Designing an antibody Fv against a Nostocaceae helix-turn-helix type 11 domain-containing protein

Target sequence: MTQVNCSTEVRERTEIIISSDMISLYEKQFSRQEVAKELNISVRTLTRYLEFAIGLIPDLSVYVDEFGTLNRRRIDSCHVEYLREVTDLLKNFSKERVISILTRKYSPIEND

Starting Fv: VH: EVQLQQSGPELVKPGASVKMSCKASGYNFTIFMMHWVKQKPGQGLEWIGYIYPLEGYTKYNEKFKGKATLTSDKSSSTAYMELSSLTSEDSAVYYCARYYVKNYWGQGTLVTVSA VL: DIVMTQSPATLSVTPGDRVSLSCRASQSIGSYLHWYRQKSHESPRLLIKYASTLASGIPSRFSGSGSGSDFTLSINSVEPEDVGVYYCQNTYQDTYTFGSGTKLEIK

Modelled complex:
């Protein structure tokens, strides 16, 4: 329910002069540089983690199309916690263990 | 266009092994799990397992551990399933399927185990 | 292991009928329940994902409801092309269990 409200409606607005409302909506989406800084990892590492997580966490499917091509969409604020979870797990566990944890939690079957 | 093209039908003897393929085209094979599903004639669907090609990770239905082995070849975008120690209970159509982002199924591979 | 029970096993209907197919999980699976239709000699086709969301390209006469352990697929006006076997599938906690199927026939 909340995942739809984070980003898509904001980007579909007309190109109107930046207002306090528009600034607030931008603050709900972050550049990959901003997310990497928040998670204390490099942008290169964030990109690698996003690619790893897209196949495991259905809500992250907005960053990839049905052909597996990553888009350049800014990261929705509600998705930063998924990337934090992935980051923390990969620092403490093997990739095999992390895949098992994430697939059990998220059950990746979603049609975009 | 996304397609999953499975290998042709197999007629095999009890006790033998068979290896079938599922060639993916039109998408980035490595980042989507590939599932395998069994359907005996006139019966329902039974999940076998999946492979996550990016990391080579596999998960199996416990009923199929020791029976099925899932592998993949990233360079050819092909997933494989090998069934060992075949019996008549293994006679079925076997599907590969990609569930995630969009749902795609192969056409199925018929395996007939006959003495 | 989660067991998925479908009822009825066979349903014979007349075109235009409203029908409901039942799927029950042996434990709560939230909304991790999906519905497929398989026509004779074809691969399964996804109809409903996550209990109630219509898959792309599926006619609006199909709908799904339920959560937890009791789920229903409804067809509000059956058409002759709807003949086939309907399967529910659980995906809760990285398990992938299909129900036994409901065969839909036209009288």

Binder residues carry H: (heavy chain) or L: (light chain) and are numbered sequentially along each chain; unprefixed residues are the target's. All structures and changes in binding were computed, not measured.

The site comprised helical surfaces around Phe52, Ile54 and Lys95 to Lys105, a loop carrying Glu66 and Phe67, and the tail from Ser107 to Asp112. The heavy chain covered most of it, while the light chain lay mainly along the tail. Each mutant was compared with the reference, the best design up to then.

Mutant 1. H:Tyr52→Leu + H:Tyr57→Arg + L:Asp94→Gln. H:Tyr52 had hydrogen-bonded to the Phe52 backbone, both tyrosines had rested on Ile99, and L:Asp94 had bonded to Thr103. Predicted binding was greatly weakened. No reliable complex emerged; losing both rings over Ile99 was one possible cause.

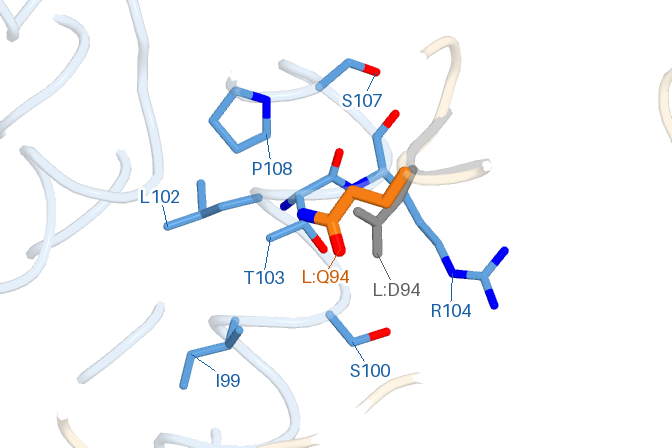
L:Asp94→Gln, laid onto the earlier pose near Thr103, Arg104 and Ser107, with the old side chain gray, the new one orange and target residues blue. Each close-up shows one of several predicted models, with close polar atoms joined by dashes; the text follows the consensus of the predictions, so the two can differ.

Mutant 2. H:Tyr27→Arg + H:Arg98→Glu + L:Tyr96→Glu. H:Tyr27 had touched Phe67, H:Arg98 had bonded to the Glu66 backbone, and L:Tyr96 had lacked a steady partner. This Fv was expected to bind less tightly than the reference. H:Arg27 reached the Glu66 backbone, but neither glutamate engaged the target. Placing an acid near Glu66 may have cost affinity.

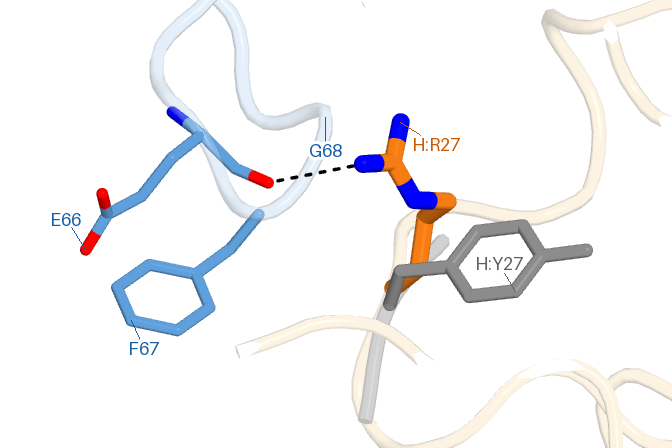
H:Tyr27→Arg beside Glu66, Phe67 and Gly68.

Mutant 3. H:Tyr99→Phe + L:Thr91→Asp. The tyrosine had contacted Ile109, and the threonine's backbone had bonded to Ser107. The predicted outcome was a loss of affinity. Both interactions faded, perhaps because a carboxylate fitted poorly near the nonpolar Ile109, although the two mutations were not separated here.

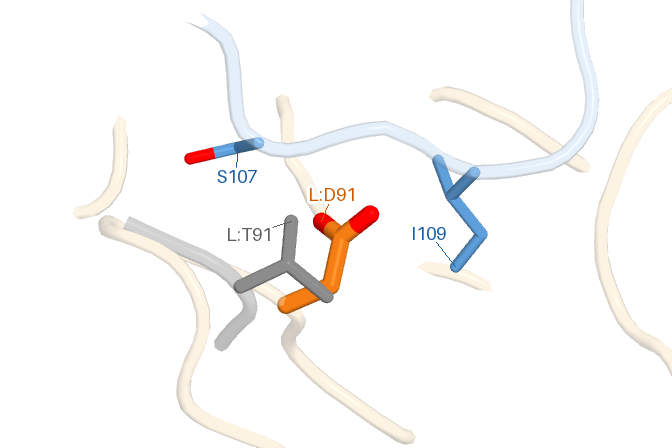
L:Thr91→Asp beside Ser107 and Ile109.

Mutant 4. H:Phe32→Tyr + L:Lys49→Arg. The phenylalanine had lain against Gly68, while the lysine had only grazed the tail. Modelled binding was diminished. H:Tyr32 kept its contact and L:Arg49 bonded to the Glu110 backbone, but H:Arg98 and H:Val101 released Glu66, which may have outweighed the gain.

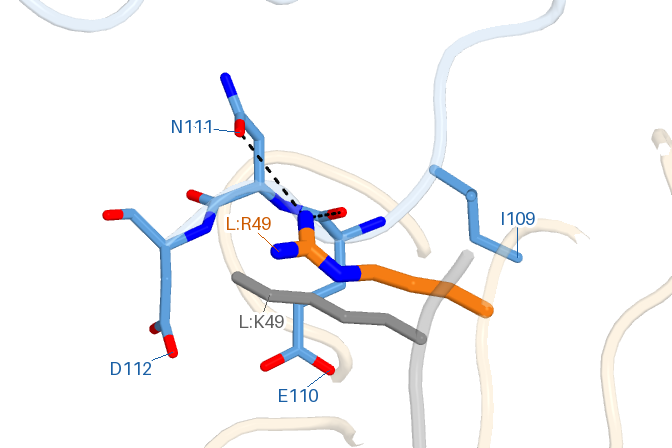
L:Lys49→Arg beside Glu110, Asn111 and Asp112.

Mutant 5. H:Val101→Pro. This CDR-H3 valine had touched Glu66 and made backbone hydrogen bonds with Asn111 and Asp112. The mutation appeared beneficial to predicted binding and entered the reference. Proline itself made little contact, but H:Phe32 gained Ile54 and Gly55, and H:Met33 gained Thr103. Its ring probably stiffened the loop in a favorable shape.

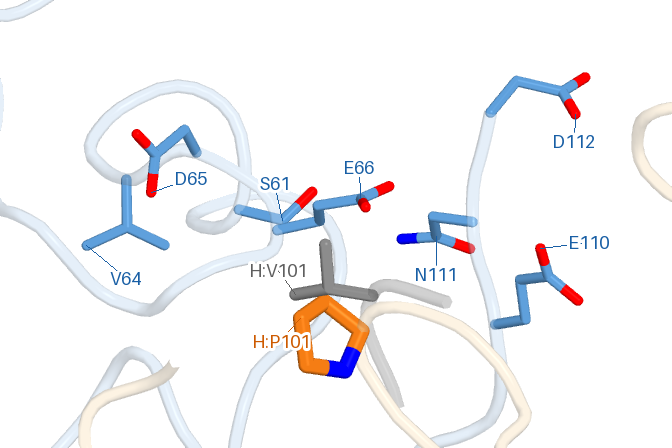
H:Val101→Pro among Glu66, Glu110, Asn111 and Asp112.

Mutant 6. H:Tyr100→Trp + L:Tyr50→Leu + L:Thr91→Asp. H:Tyr100 had sat among Ile54, Pro58, Pro108 and Ile109, bonding to the Ile54 backbone; the light-chain pair had held Ile109 and Ser107. Computed binding weakened sharply, leaving no dependable pose. Tryptophan may have crowded the pocket, but any of the three could have been responsible.

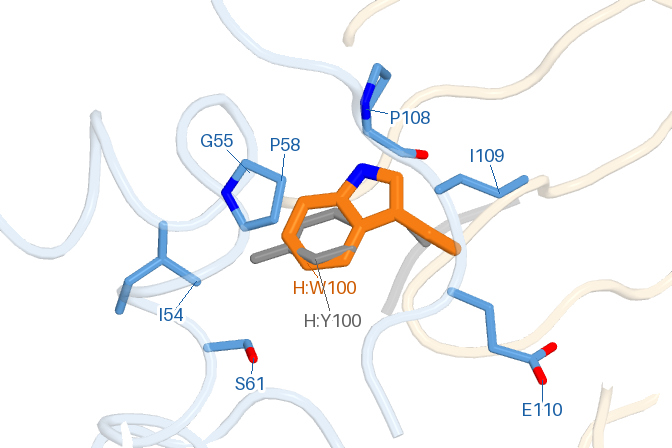
H:Tyr100→Trp among Ile54, Pro58, Pro108 and Ile109.

Mutant 7. H:Tyr99→Phe. In this reference the tyrosine had made a backbone hydrogen bond with Glu110. The mutant was predicted to bind about as tightly as before and was not retained. Phenylalanine kept that bond and touched Ile109. The hydroxyl thus seemed dispensable, casting suspicion on the aspartate in mutant 3.

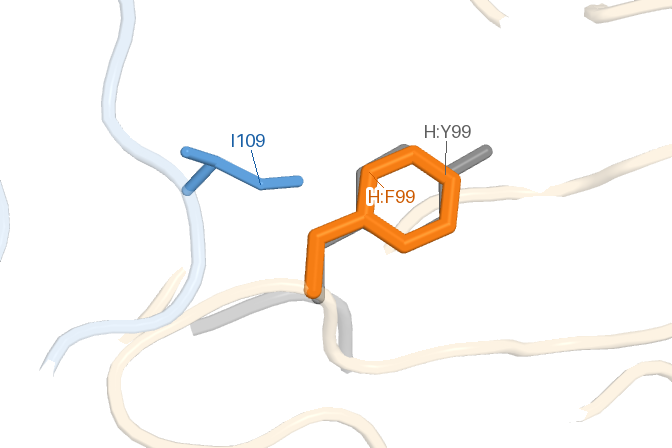
H:Tyr99→Phe beside Ile109.

Mutant 8. H:Tyr27→Glu + L:Thr91→Ser. The old residues had contacted Phe67 and Ser107, respectively. The prediction was essentially no change in affinity, so the reference stood. Glutamate nearly lost Phe67, while serine kept the backbone bond and touched Ile109. The effects were presumably either small or offsetting.

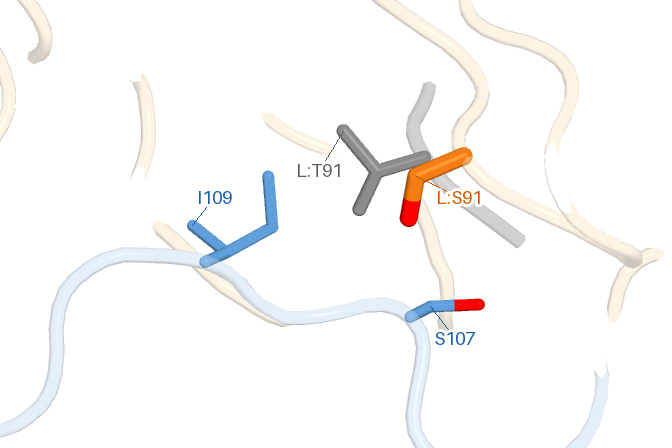
L:Thr91→Ser beside Ser107 and Ile109.

Mutant 9. L:Tyr50→Glu. This CDR-L2 tyrosine had leaned on Ile109 and bonded to its backbone. Modelled binding was roughly preserved, and the reference stayed. Glutamate still touched Ile109 without the hydrogen bond, suggesting that neither the ring nor that bond was essential.

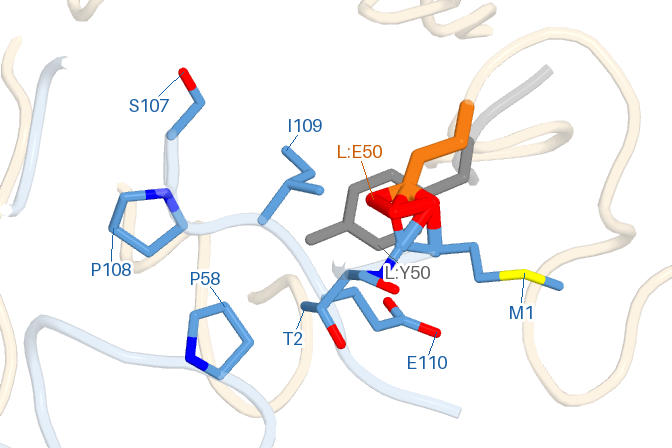
L:Tyr50→Glu near Pro108, Ile109 and Glu110.

Mutant 10. L:Thr91→Ser + L:Gln93→Gly + L:Asp94→Gly. All three CDR-L3 residues had bonded to Ser107 through their backbones, and the aspartate had also engaged Thr103 and Arg104. The set appeared beneficial to computed binding and was carried forward. Positions 91 and 94 kept their Ser107 bonds, while L:Tyr32 and L:Tyr96 gained bonds to the Lys105 and Pro108 backbones. Smaller residues may together have let the light chain settle against the tail.

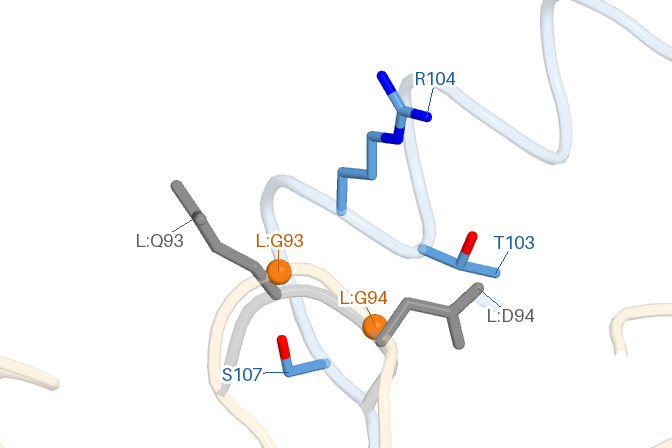
L:Gln93→Gly and L:Asp94→Gly near Thr103, Arg104 and Ser107.

Mutant 11. L:Ala55→Val. The alanine had scarcely reached Glu110. Predicted binding was about unchanged, and alanine stayed. Valine was equally peripheral, so its extra bulk apparently had nothing to grip.

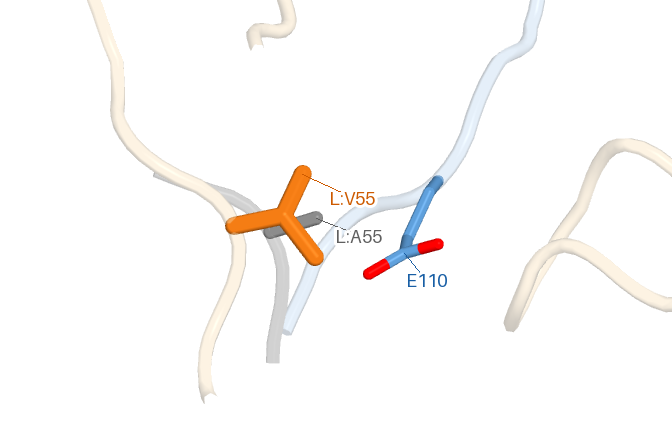
L:Ala55→Val near Glu110.

Mutant 12. H:Gly26→Ala + H:Tyr52→Leu. The glycine had brushed Phe67; the tyrosine had bonded to the Phe52 backbone and covered Leu56 and Ile99. This Fv was expected to bind less tightly. Alanine remained marginal, and leucine retained only Ile99. The missing ring and hydroxyl were the likelier cause, consistent with mutant 1.

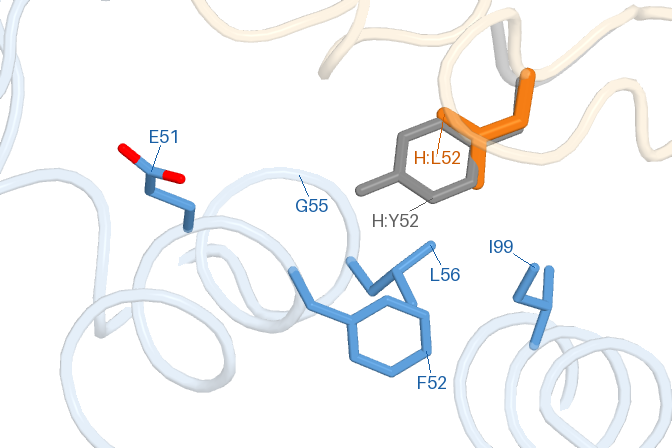
H:Tyr52→Leu among Phe52, Leu56 and Ile99.

Mutant 13. H:Tyr99→Phe. The tyrosine now touched Ile109 as well as bonding to the Glu110 backbone. The predicted outcome was a gain of affinity, and this became the reference. The contacts were unchanged and offered no explanation. Since the same mutation was neutral in mutant 7, the gain may have depended on the remodelled CDR-L3 or reflected variation between predictions.

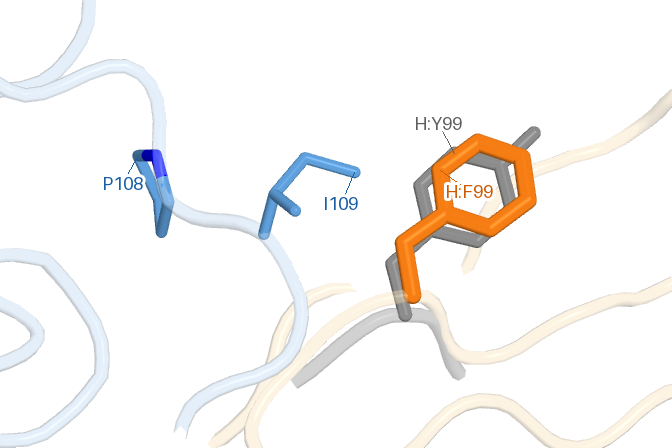
H:Tyr99→Phe beside Pro108 and Ile109.

Mutant 14. L:Tyr50→Trp + L:Tyr96→Asn. Both tyrosines had touched Ile109, and L:Tyr96 had bonded to the Pro108 backbone. Modelled binding was greatly diminished. Tryptophan added contacts with Ser107 and Glu110, whereas asparagine held nothing steadily. Loss of L:Tyr96 was the more plausible cause, though the bulky tryptophan could not be excluded.

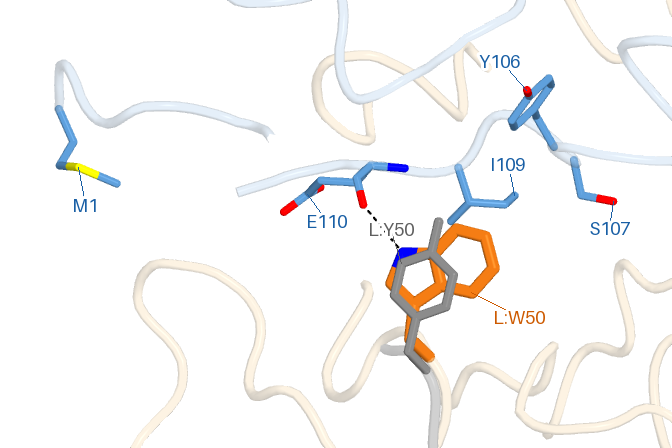
L:Tyr50→Trp near Ser107, Ile109 and Glu110.

Mutant 15. H:Gly26→Arg + L:Ser91→Asn. The glycine had grazed Glu66, and the serine's backbone had bonded to Ser107. The pair appeared beneficial to predicted binding and was adopted. Arginine stayed at the rim, while asparagine kept the old bond, added bonds to the Ser107 side chain and backbone, and touched Ile109. Its neutral amide, both donor and acceptor, probably contributed more.

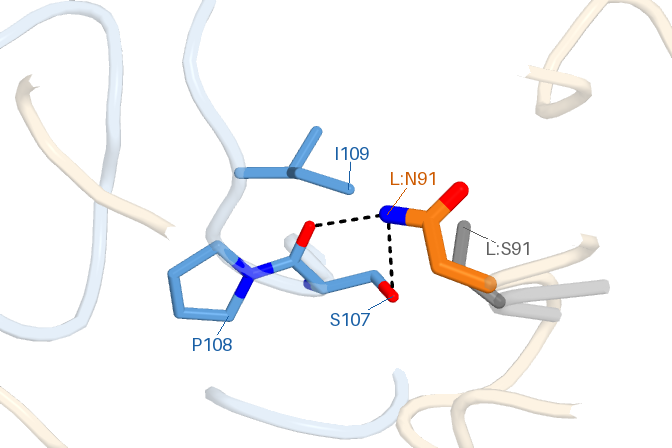
L:Ser91→Asn beside Ser107, Pro108 and Ile109.

Mutant 16. H:Arg26→Gly + H:Pro101→Val + L:Asn91→Ser. These residues had skimmed Phe67, touched Glu66 and held Ser107, respectively. Computed binding was greatly weakened, with no trustworthy pose. The sequence differed from mutant 13 only by H:Val101, which supported the importance of proline in this background.

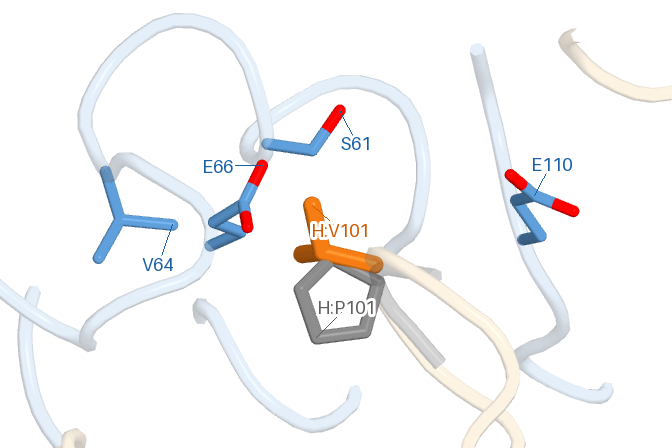
H:Pro101→Val near Ser61, Val64, Glu66 and Glu110.

Mutant 17. H:Lys102→Tyr. The lysine had lain against Glu66 and Glu110. The mutant was predicted to bind far less tightly. Tyrosine kept only Glu66, and contacts with Thr103 and Ser100 disappeared elsewhere. A flexible, positive side chain probably suited this acidic spot better than a neutral ring.

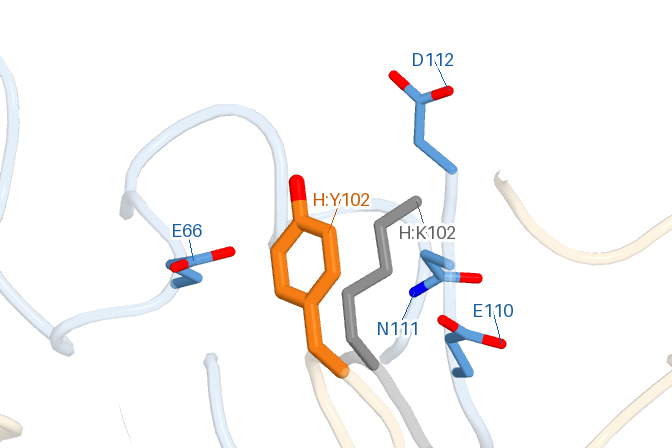
H:Lys102→Tyr among Glu66, Glu110, Asn111 and Asp112.

The best design was mutant 15, which carried H:Gly26→Arg + H:Tyr99→Phe + H:Val101→Pro + L:Thr91→Asn + L:Gln93→Gly + L:Asp94→Gly. It had a confidently modelled interface and was predicted to bind far better than the starting Fv.

Final Fv: VH: EVQLQQSGPELVKPGASVKMSCKASRYNFTIFMMHWVKQKPGQGLEWIGYIYPLEGYTKYNEKFKGKATLTSDKSSSTAYMELSSLTSEDSAVYYCARFYPKNYWGQGTLVTVSA VL: DIVMTQSPATLSVTPGDRVSLSCRASQSIGSYLHWYRQKSHESPRLLIKYASTLASGIPSRFSGSGSGSDFTLSINSVEPEDVGVYYCQNNYGGTYTFGSGTKLEIK

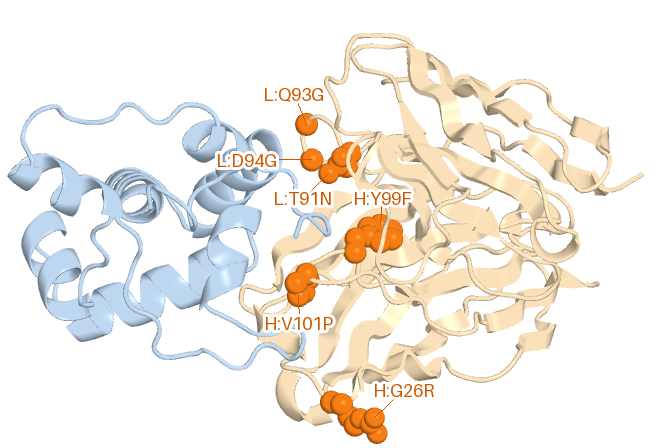
The final complex, with the target pale blue, the binder pale orange and side chains that differ from the start shown as orange spheres.

Overall, the predictions favored a close hold on the tail. Ser107 was met by neutral L:Asn91 and a trimmed CDR-L3 with glycines at 93 and 94, and Pro108 and Ile109 by the rings of L:Tyr96 and H:Phe99. On the helical surfaces they favored tyrosines that both packed and bonded to the target backbone: H:Tyr52 at Phe52 and Ile99, and H:Tyr100 at Ile54. Beside the latter, rigid H:Pro101 was preferred to valine. The acidic Glu66, Glu110 and Asp112 were matched by H:Arg98, H:Lys102 and L:Lys49.

The clearest change to avoid was replacing H:Lys102 with tyrosine. Acids at H:98 or L:91, leucine at H:52, tryptophan at H:100 or L:50, and loss of L:Tyr96 also accompanied weaker predicted binding, though only in combination with other mutations.